# A minibinder on the strands and loops of a VOC domain

The binder covered a patch of strands and loops on a VOC domain-containing protein from a Chloroflexota bacterium. This surface offered nonpolar leucine, proline, valine and methionine side chains, together with exposed loop backbone, glutamates and a strand bearing arginines.

Target sequence: MLLKMHHTGFVVSDLDIVARFYKDVIGLTPLPRRERDGGPISQILGYERTHIKIAEFVHGEYMLELIEYVHPPGSDAHIKERNSFGASHIAFVVEDIDEAYERLIANGAQRLNPPIEIADGKKGCYLQDPDGNWVELLELG

Starting binder sequence: SSEEEREEILEQMLKVLKRLAEVLEEEIAYAEDEEETEEVVEYYLDFAMDYLEEVAEELEAAQ

A model of the two together, with the target as the first chain:
Amino acid sequence: MLLKMHHTGFVVSDLDIVARFYKDVIGLTPLPRRERDGGPISQILGYERTHIKIAEFVHGEYMLELIEYVHPPGSDAHIKERNSFGASHIAFVVEDIDEAYERLIANGAQRLNPPIEIADGKKGCYLQDPDGNWVELLELG
Amino acid sequence: SSEEEREEILEQMLKVLKRLAEVLEEEIAYAEDEEETEEVVEYYLDFAMDYLEEVAEELEAAQ
């Protein structure tokens, strides 16, 4: 029996850069950085030797986890497309989406298309964080 | 209302502090000896103090 959703996790190539984006640009509340080198984490993840760096963020009931694999090293062999099988995104409700969009792009987000009205009083758009993870912004009116 | 805004700030603070305590417990359990435990506790205390200062500033701005 499920009790609750706990968090979403992204694997990132540079924890410092991506964590700064979610803290300083998106505005999530960071927790202290953590690191795991060997031990139970290797068994959980299924690699013989695992070394990861972890950043967690909290906003309301939502938790975001960022993981950088020091070992085994991650790969940028894929360009993530939003229609790729297994693709995912996270979404944030914002007060002023046009202002938020411009601020995020100016501060490390990767551009796709500017916000458009999707229903009366509601706007939406997609963009990517500095590492290419998909982020949706919504203004619900 | 500023009352609703302050209430939201406090609710967020409680969620952050609760998760911070859980993470601290995990890090203490992971620590190899008493010296490492003391370092972890000191780091988390410093973090909590800085965070609470930010919360206090946010509450003042919401008046």
């Amino acid at each position: 029996m499920l009790l609750k959703m706990h968090h979403t996790g992204f694997v990132v190539s540079d924890l410092d850069i991506v964590a700064r984006f979610y803290k300083d640009v998106i505005g999530l509340t960071p927790l202290p950085r953590r690191e795991r080198d060997g031990g139970p984490i290797s068994q959980i993840l299924g690699y013989e030797r695992t070394h990861i760096k972890i950043a967690e963020f909290v906003h309301g009931e939502y938790m975001l986890e960022l993981i950088e694999y020091v070992h085994p090293p991650g790969s940028d062999a894929h360009i993530k497309e939003r229609n790729s099988f297994g693709a995912s995104h996270i979404a944030f409700v914002v007060e002023d989406i046009d202002e938020a969009y411009e601020r995020l792009i100016a501060n490390g987000a990767q551009r796709l298309n500017p916000p458009i009205e999707i229903a009366d009083g509601k706007k939406g758009c997609y963009l990517q964080d500095p590492d290419g993870n998909w982020v949706e912004l919504l203004e619900l009116g | 209302s500023s009352e609703e805004e302050r209430e939201e700030i406090l609710e967020q603070m409680l969620k952050v502090l609760k998760r911070l305590a859980e993470v601290l417990e995990e890090e203490i359990a992971y620590a190899e000896d008493e010296e490492e435990t003391e370092e972890v506790v000191e780091y988390y205390l410093d973090f909590a103090m800085d965070y609470l200062e930010e919360v206090a500033e946010e509450l003042e701005a919401a008046q």

The binder, 63 residues long, met this patch with two helices. Helix 1 ran from the target's G60 and E61 loop, past V58 and M63, to R34 and R36. Helix 2 laid aromatic side chains along the target loop from T29 to P32.

All structures and outcomes described here were computed, not measured in an experiment. Each design was made from the best one so far, called the incumbent, and compared with it.

## 1. E27W

With E27W, in helix 1, predicted affinity was far lower. The binder's glutamate had rested against target R34 and formed a salt bridge with R36. Tryptophan removed the negative charge and added bulk, either of which could have hurt. The variant could not be placed reliably on the target, so its contacts were unknown, and the starting design remained the incumbent.

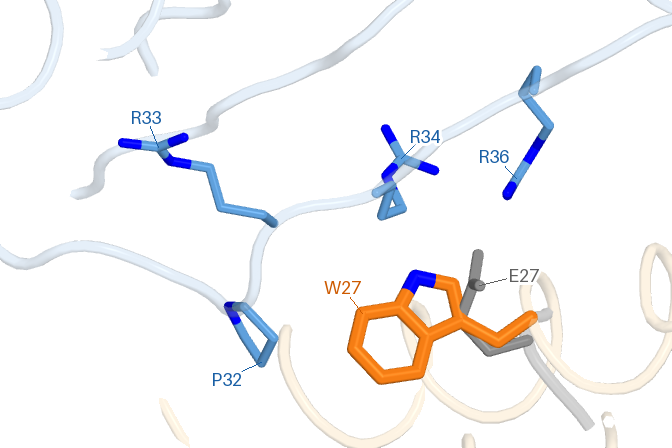
E27W near target P32, R33, R34 and R36, with the old side chain gray, the new one orange and target residues blue. Each close-up shows one of several predicted models, with close polar atoms joined by dashes; some don't hold up in repeat predictions, and the text doesn't count them.

## 2. F47M

The helix 2 change F47M ranked far lower and was dropped. The phenylalanine had lain against target L31 and P32, whereas the methionine variant had no dependable binding position. Methionine is also nonpolar, so the result suggested that this loop favored the shape and rigidity of a flat ring, a common partner for proline.

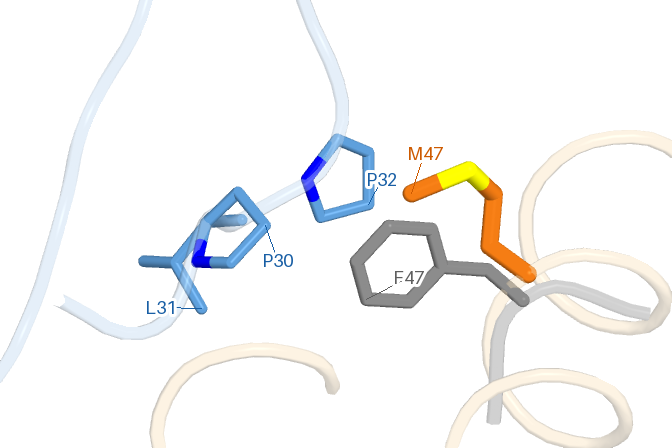
F47M beside target P30, L31 and P32.

## 3. E27K

E27K came out far behind in the prediction and was discarded. Lysine put a positive charge where the binder's glutamate had paired with target R36, next to R34. Repulsion was a plausible cause, although the complex was too uncertain to show it. Since neutral tryptophan had also fared badly, loss of the acid was the simplest shared explanation.

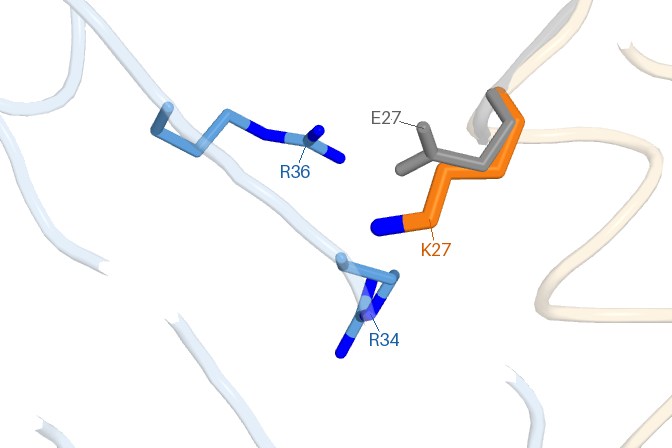
E27K laid onto the earlier design's pose, beside target R34 and R36.

## 4. L20Y

L20Y, in helix 1, was predicted to be harmful and was not kept. Tyrosine preserved the leucine's contacts with target L31 and P32 and added a hydrogen bond to the P30 backbone. Elsewhere, binder Y43 gained a bond to the backbone of target R33, but binder Q12 lost its bonds to T29 and the V58 backbone, and binder R19 traded one nearby positive charge, target R34, for another, K4. The larger ring may have shifted the binder at a cost that outweighed the local gain.

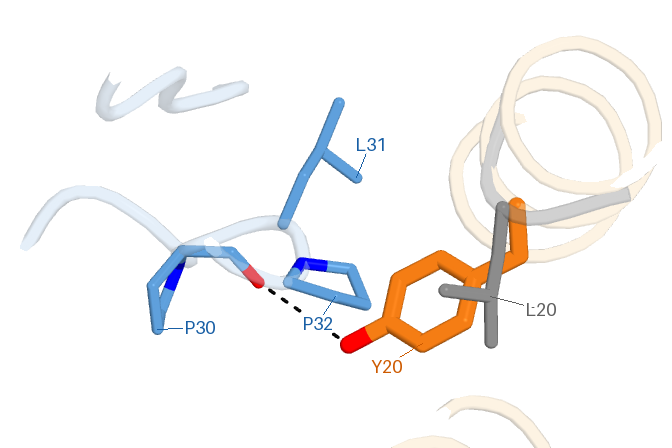
L20Y with target P30, L31 and P32.

## 5. Y44R

Predicted affinity was lower with Y44R, so helix 2 kept its tyrosine. That ring had leaned on target P32, and no trustworthy placement emerged with arginine. Losing the ring may have mattered, as may adding positive charge near an arginine-rich stretch of the target.

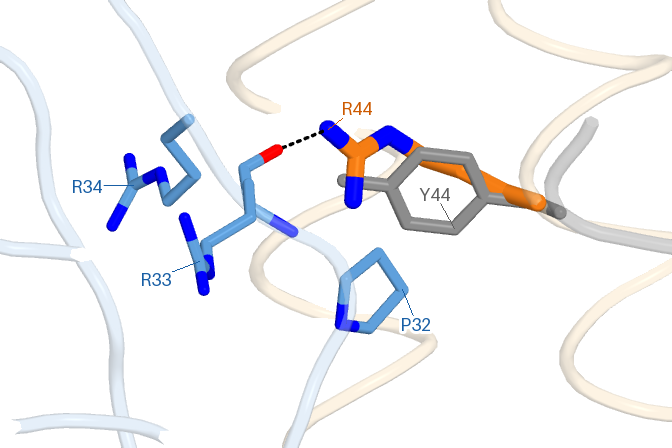
Y44R near target P32, R33 and R34.

## 6. Y43W

Y43W, one position earlier in helix 2, was predicted to be harmless but no improvement, and the incumbent stayed. Tyrosine had touched target P32, while tryptophan lay against R33. One contact seemed to have replaced another of similar worth.

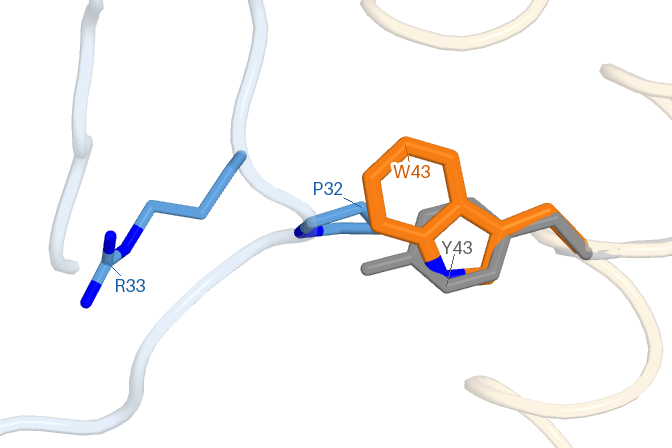
Y43W beside target P32 and R33.

## 7. R19F

R19F, in helix 1, gave far higher predicted affinity and became the incumbent. Arginine had contacted target L31 and M63 and formed a salt bridge with E56, but it also sat near the positive R34. Phenylalanine kept L31 and M63 and reached V58 and E61. Binder E22 gained a hydrogen bond to target H6, while binder Q12 lost its bond to the V58 backbone and binder L20 lost touch with L31.

A nonpolar ring probably suited this largely hydrophobic spot better than a charged group, even at the price of a salt bridge.

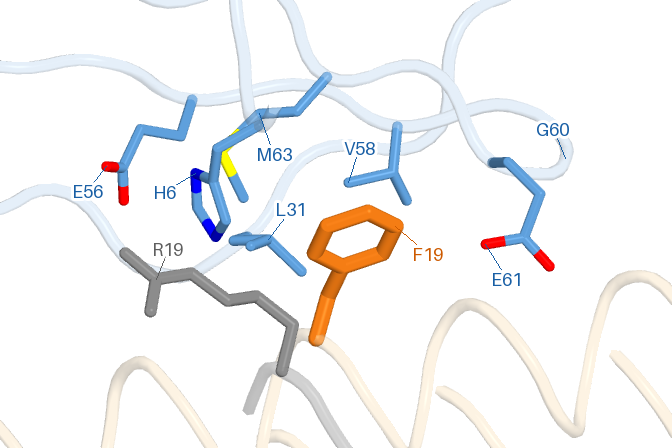
R19F among target H6, L31, E56, V58, E61 and M63.

## 8. L20K+E27D

The helix 1 pair L20K+E27D ranked far lower and was set aside. In the incumbent, L20 touched target P32, and E27 formed salt bridges with R34 and R36. The variant's position on the target was unresolved. Lysine brought charge to a nonpolar contact, and aspartate kept the acid but shortened its reach, so either change could have been responsible.

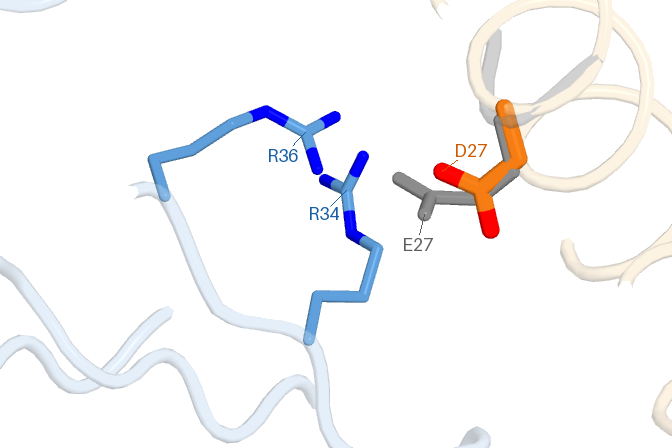
E27D laid onto the earlier design's pose, near target R34 and R36.

## 9. F19N

F19N came out behind in the prediction, and phenylalanine stayed. Asparagine still touched target V58 and M63 but no longer L31 or E61. The bond from binder E22 to target H6 disappeared, although binder Q12 regained the V58 backbone. A small polar side chain probably covered this hydrophobic spot less well.

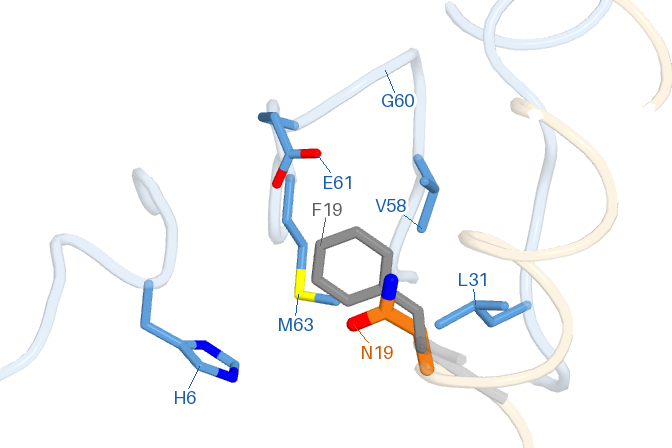
F19N with target H6, L31, V58, E61 and M63.

## 10. Y43M

Y43M left predicted affinity about the same and was not adopted. The tyrosine's contact with target P32 was lost, and methionine found no consistent partner. Together with Y43W, this suggested that binder position 43 contributed little despite lying at the interface.

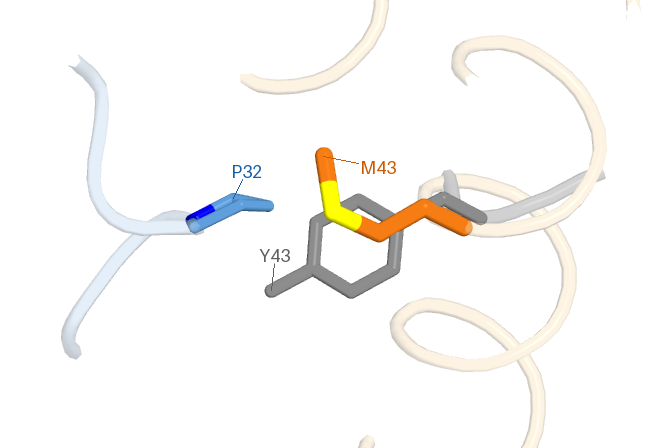
Y43M near target P32.

## 11. E27Y+F47M

Changing both helices with E27Y+F47M was predicted to be very harmful, and the incumbent held. The design gave up the acid facing target R34 and R36 and the ring against L31 and P32, and it yielded no reliable complex. F47M alone had already ranked far lower in the starting binder, so the tyrosine's own effect could not be judged.

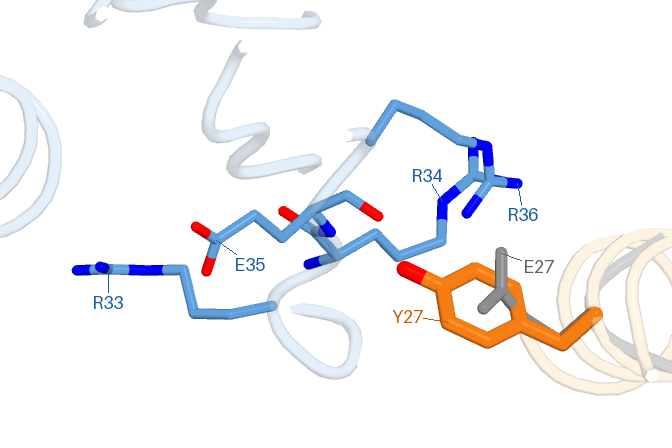
E27Y laid onto the earlier design's pose, with target R33, R34, E35 and R36.

## 12. Q12N

Q12N, in helix 1, ranked about level with the incumbent and was not carried forward. The shorter amide kept the hydrogen bond to the backbone of target G60 but lost the one to T29, while binder E26 gained a salt bridge with target R36. The T29 bond may have been worth little, or the new bridge may have offset its loss.

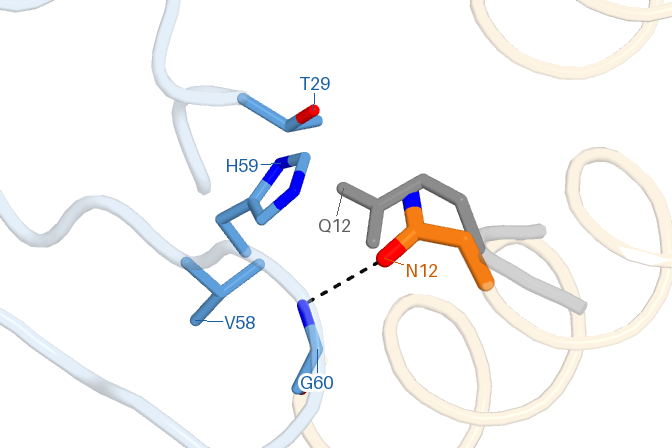
Q12N beside target T29, V58, H59 and G60.

## 13. V16Y+Y30E

Predicted affinity was essentially unchanged by V16Y+Y30E, both in helix 1, and neither was kept. Binder Y16 retained the valine's contacts with target T29 and V58, added P30 and L31, and hydrogen-bonded to the P30 backbone. Binder E30 lay against target R36, as the tyrosine had, and added a salt bridge. Binder L20 and F47 also gained contacts with the target loop.

The richer contacts did not explain the tie, and opposing effects of the two changes could not be excluded.

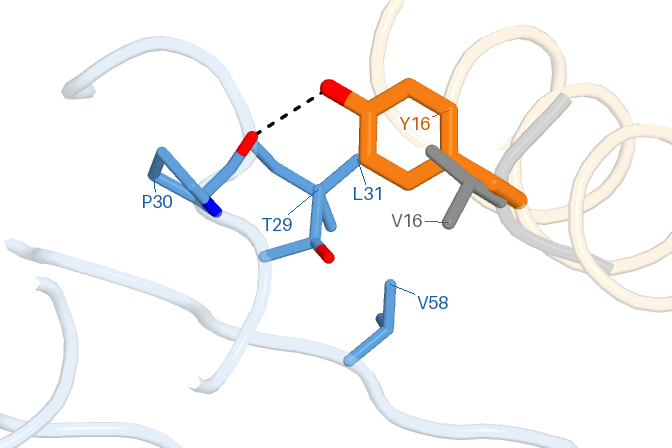
V16Y with target T29, P30, L31 and V58.

## 14. K15N

K15N, in helix 1, was predicted to be helpful and joined R19F in the incumbent. Lysine had lain along target G60 and E61, forming a salt bridge with the latter. Asparagine stayed against G60 and hydrogen-bonded to its backbone. Binder Q12 recovered its bond to the backbone of target V58, and binder F19 gained contacts with H6 and Y62.

The shorter side chain may have let the helix settle more snugly. Exposed salt bridges often contribute little, because water competes for both charges.

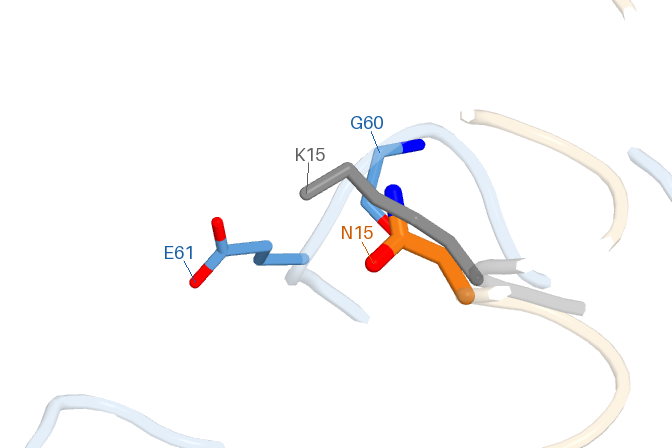
K15N beside target G60 and E61.

## 15. F19V+Y44M

F19V+Y44M fell far behind in the prediction and was rejected. Binder F19 had touched target H6, V58, E61, Y62 and M63, whereas valine reached only L31. Binder N15 lost its hold on target G60, and V16 on V58, although Y43 gained a bond to the R33 backbone. In helix 2, M44 preserved the tyrosine's contact with target P32. The losses pointed toward valine being too small, but neither change was tested alone.

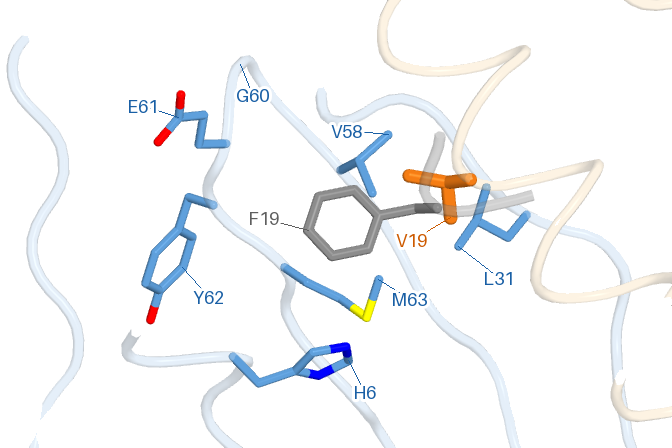
F19V among target H6, L31, V58, E61, Y62 and M63.

## 16. L20M+V23N

L20M+V23N ranked higher, and both helix 1 changes entered the incumbent. Asparagine kept the valine's contact with target R34 and added a hydrogen bond to E56, the former partner of binder R19. Methionine kept the leucine's contact with target P32 but not L31, which binder F19 now touched. Binder F47 reached target P30 and Y43 bonded to the R33 backbone, while binder Y30 lost a bond to the G38 backbone.

A neutral amide plausibly suited a spot between oppositely charged target residues, but the gain could be credited only to the pair.

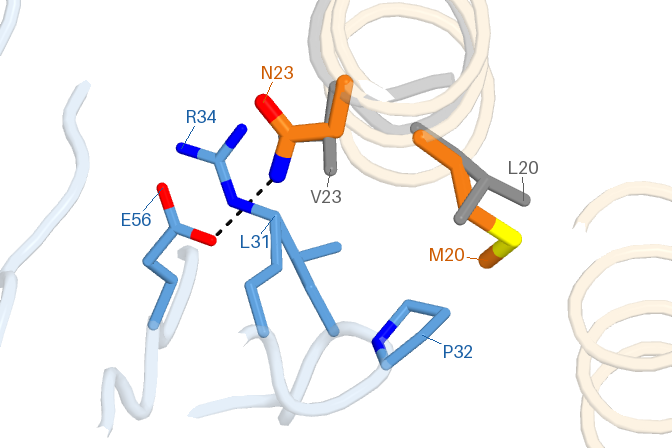
V23N and L20M with target L31, P32, R34 and E56.

## The resulting binder

The best design overall was K15N+R19F+L20M+V23N. Its predicted affinity was far higher than that of the start, and its interface was modelled with confidence.

Final sequence: SSEEEREEILEQMLNVLKFMAENLEEEIAYAEDEEETEEVVEYYLDFAMDYLEEVAEELEAAQ

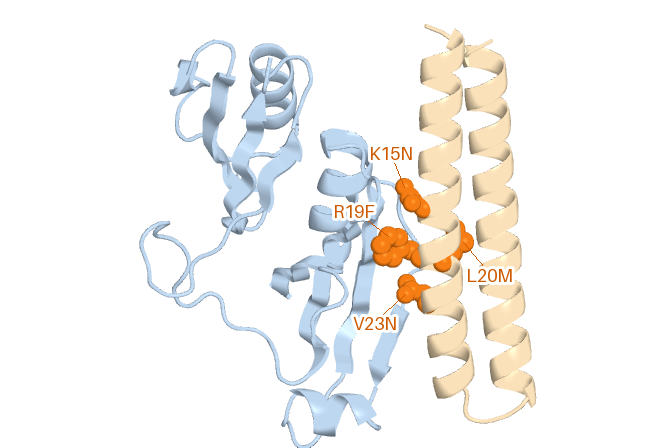
The whole final complex, with the target pale blue, the binder pale orange and side chains that differ from the start as orange spheres.

## What this target wants from a binder

The predictions favored three anchors on the binder: phenylalanine at 19 over target L31, V58 and M63, glutamate at 27 facing R34 and R36, and phenylalanine at 47 against L31 and P32. In support, they favored tyrosine over arginine at 44, a short amide at 15 for the backbone of target G60, and methionine at 20 together with asparagine at 23, facing P32 and E56 respectively.

Binder positions 12 and 43 tolerated the changes tried, as did 16 and 30 when changed together, so extra contacts alone were a poor guide. The predictions argued against a charged or small side chain at 19, removal of the acid at 27, methionine in place of the ring at 47, and a bulky tyrosine at 20.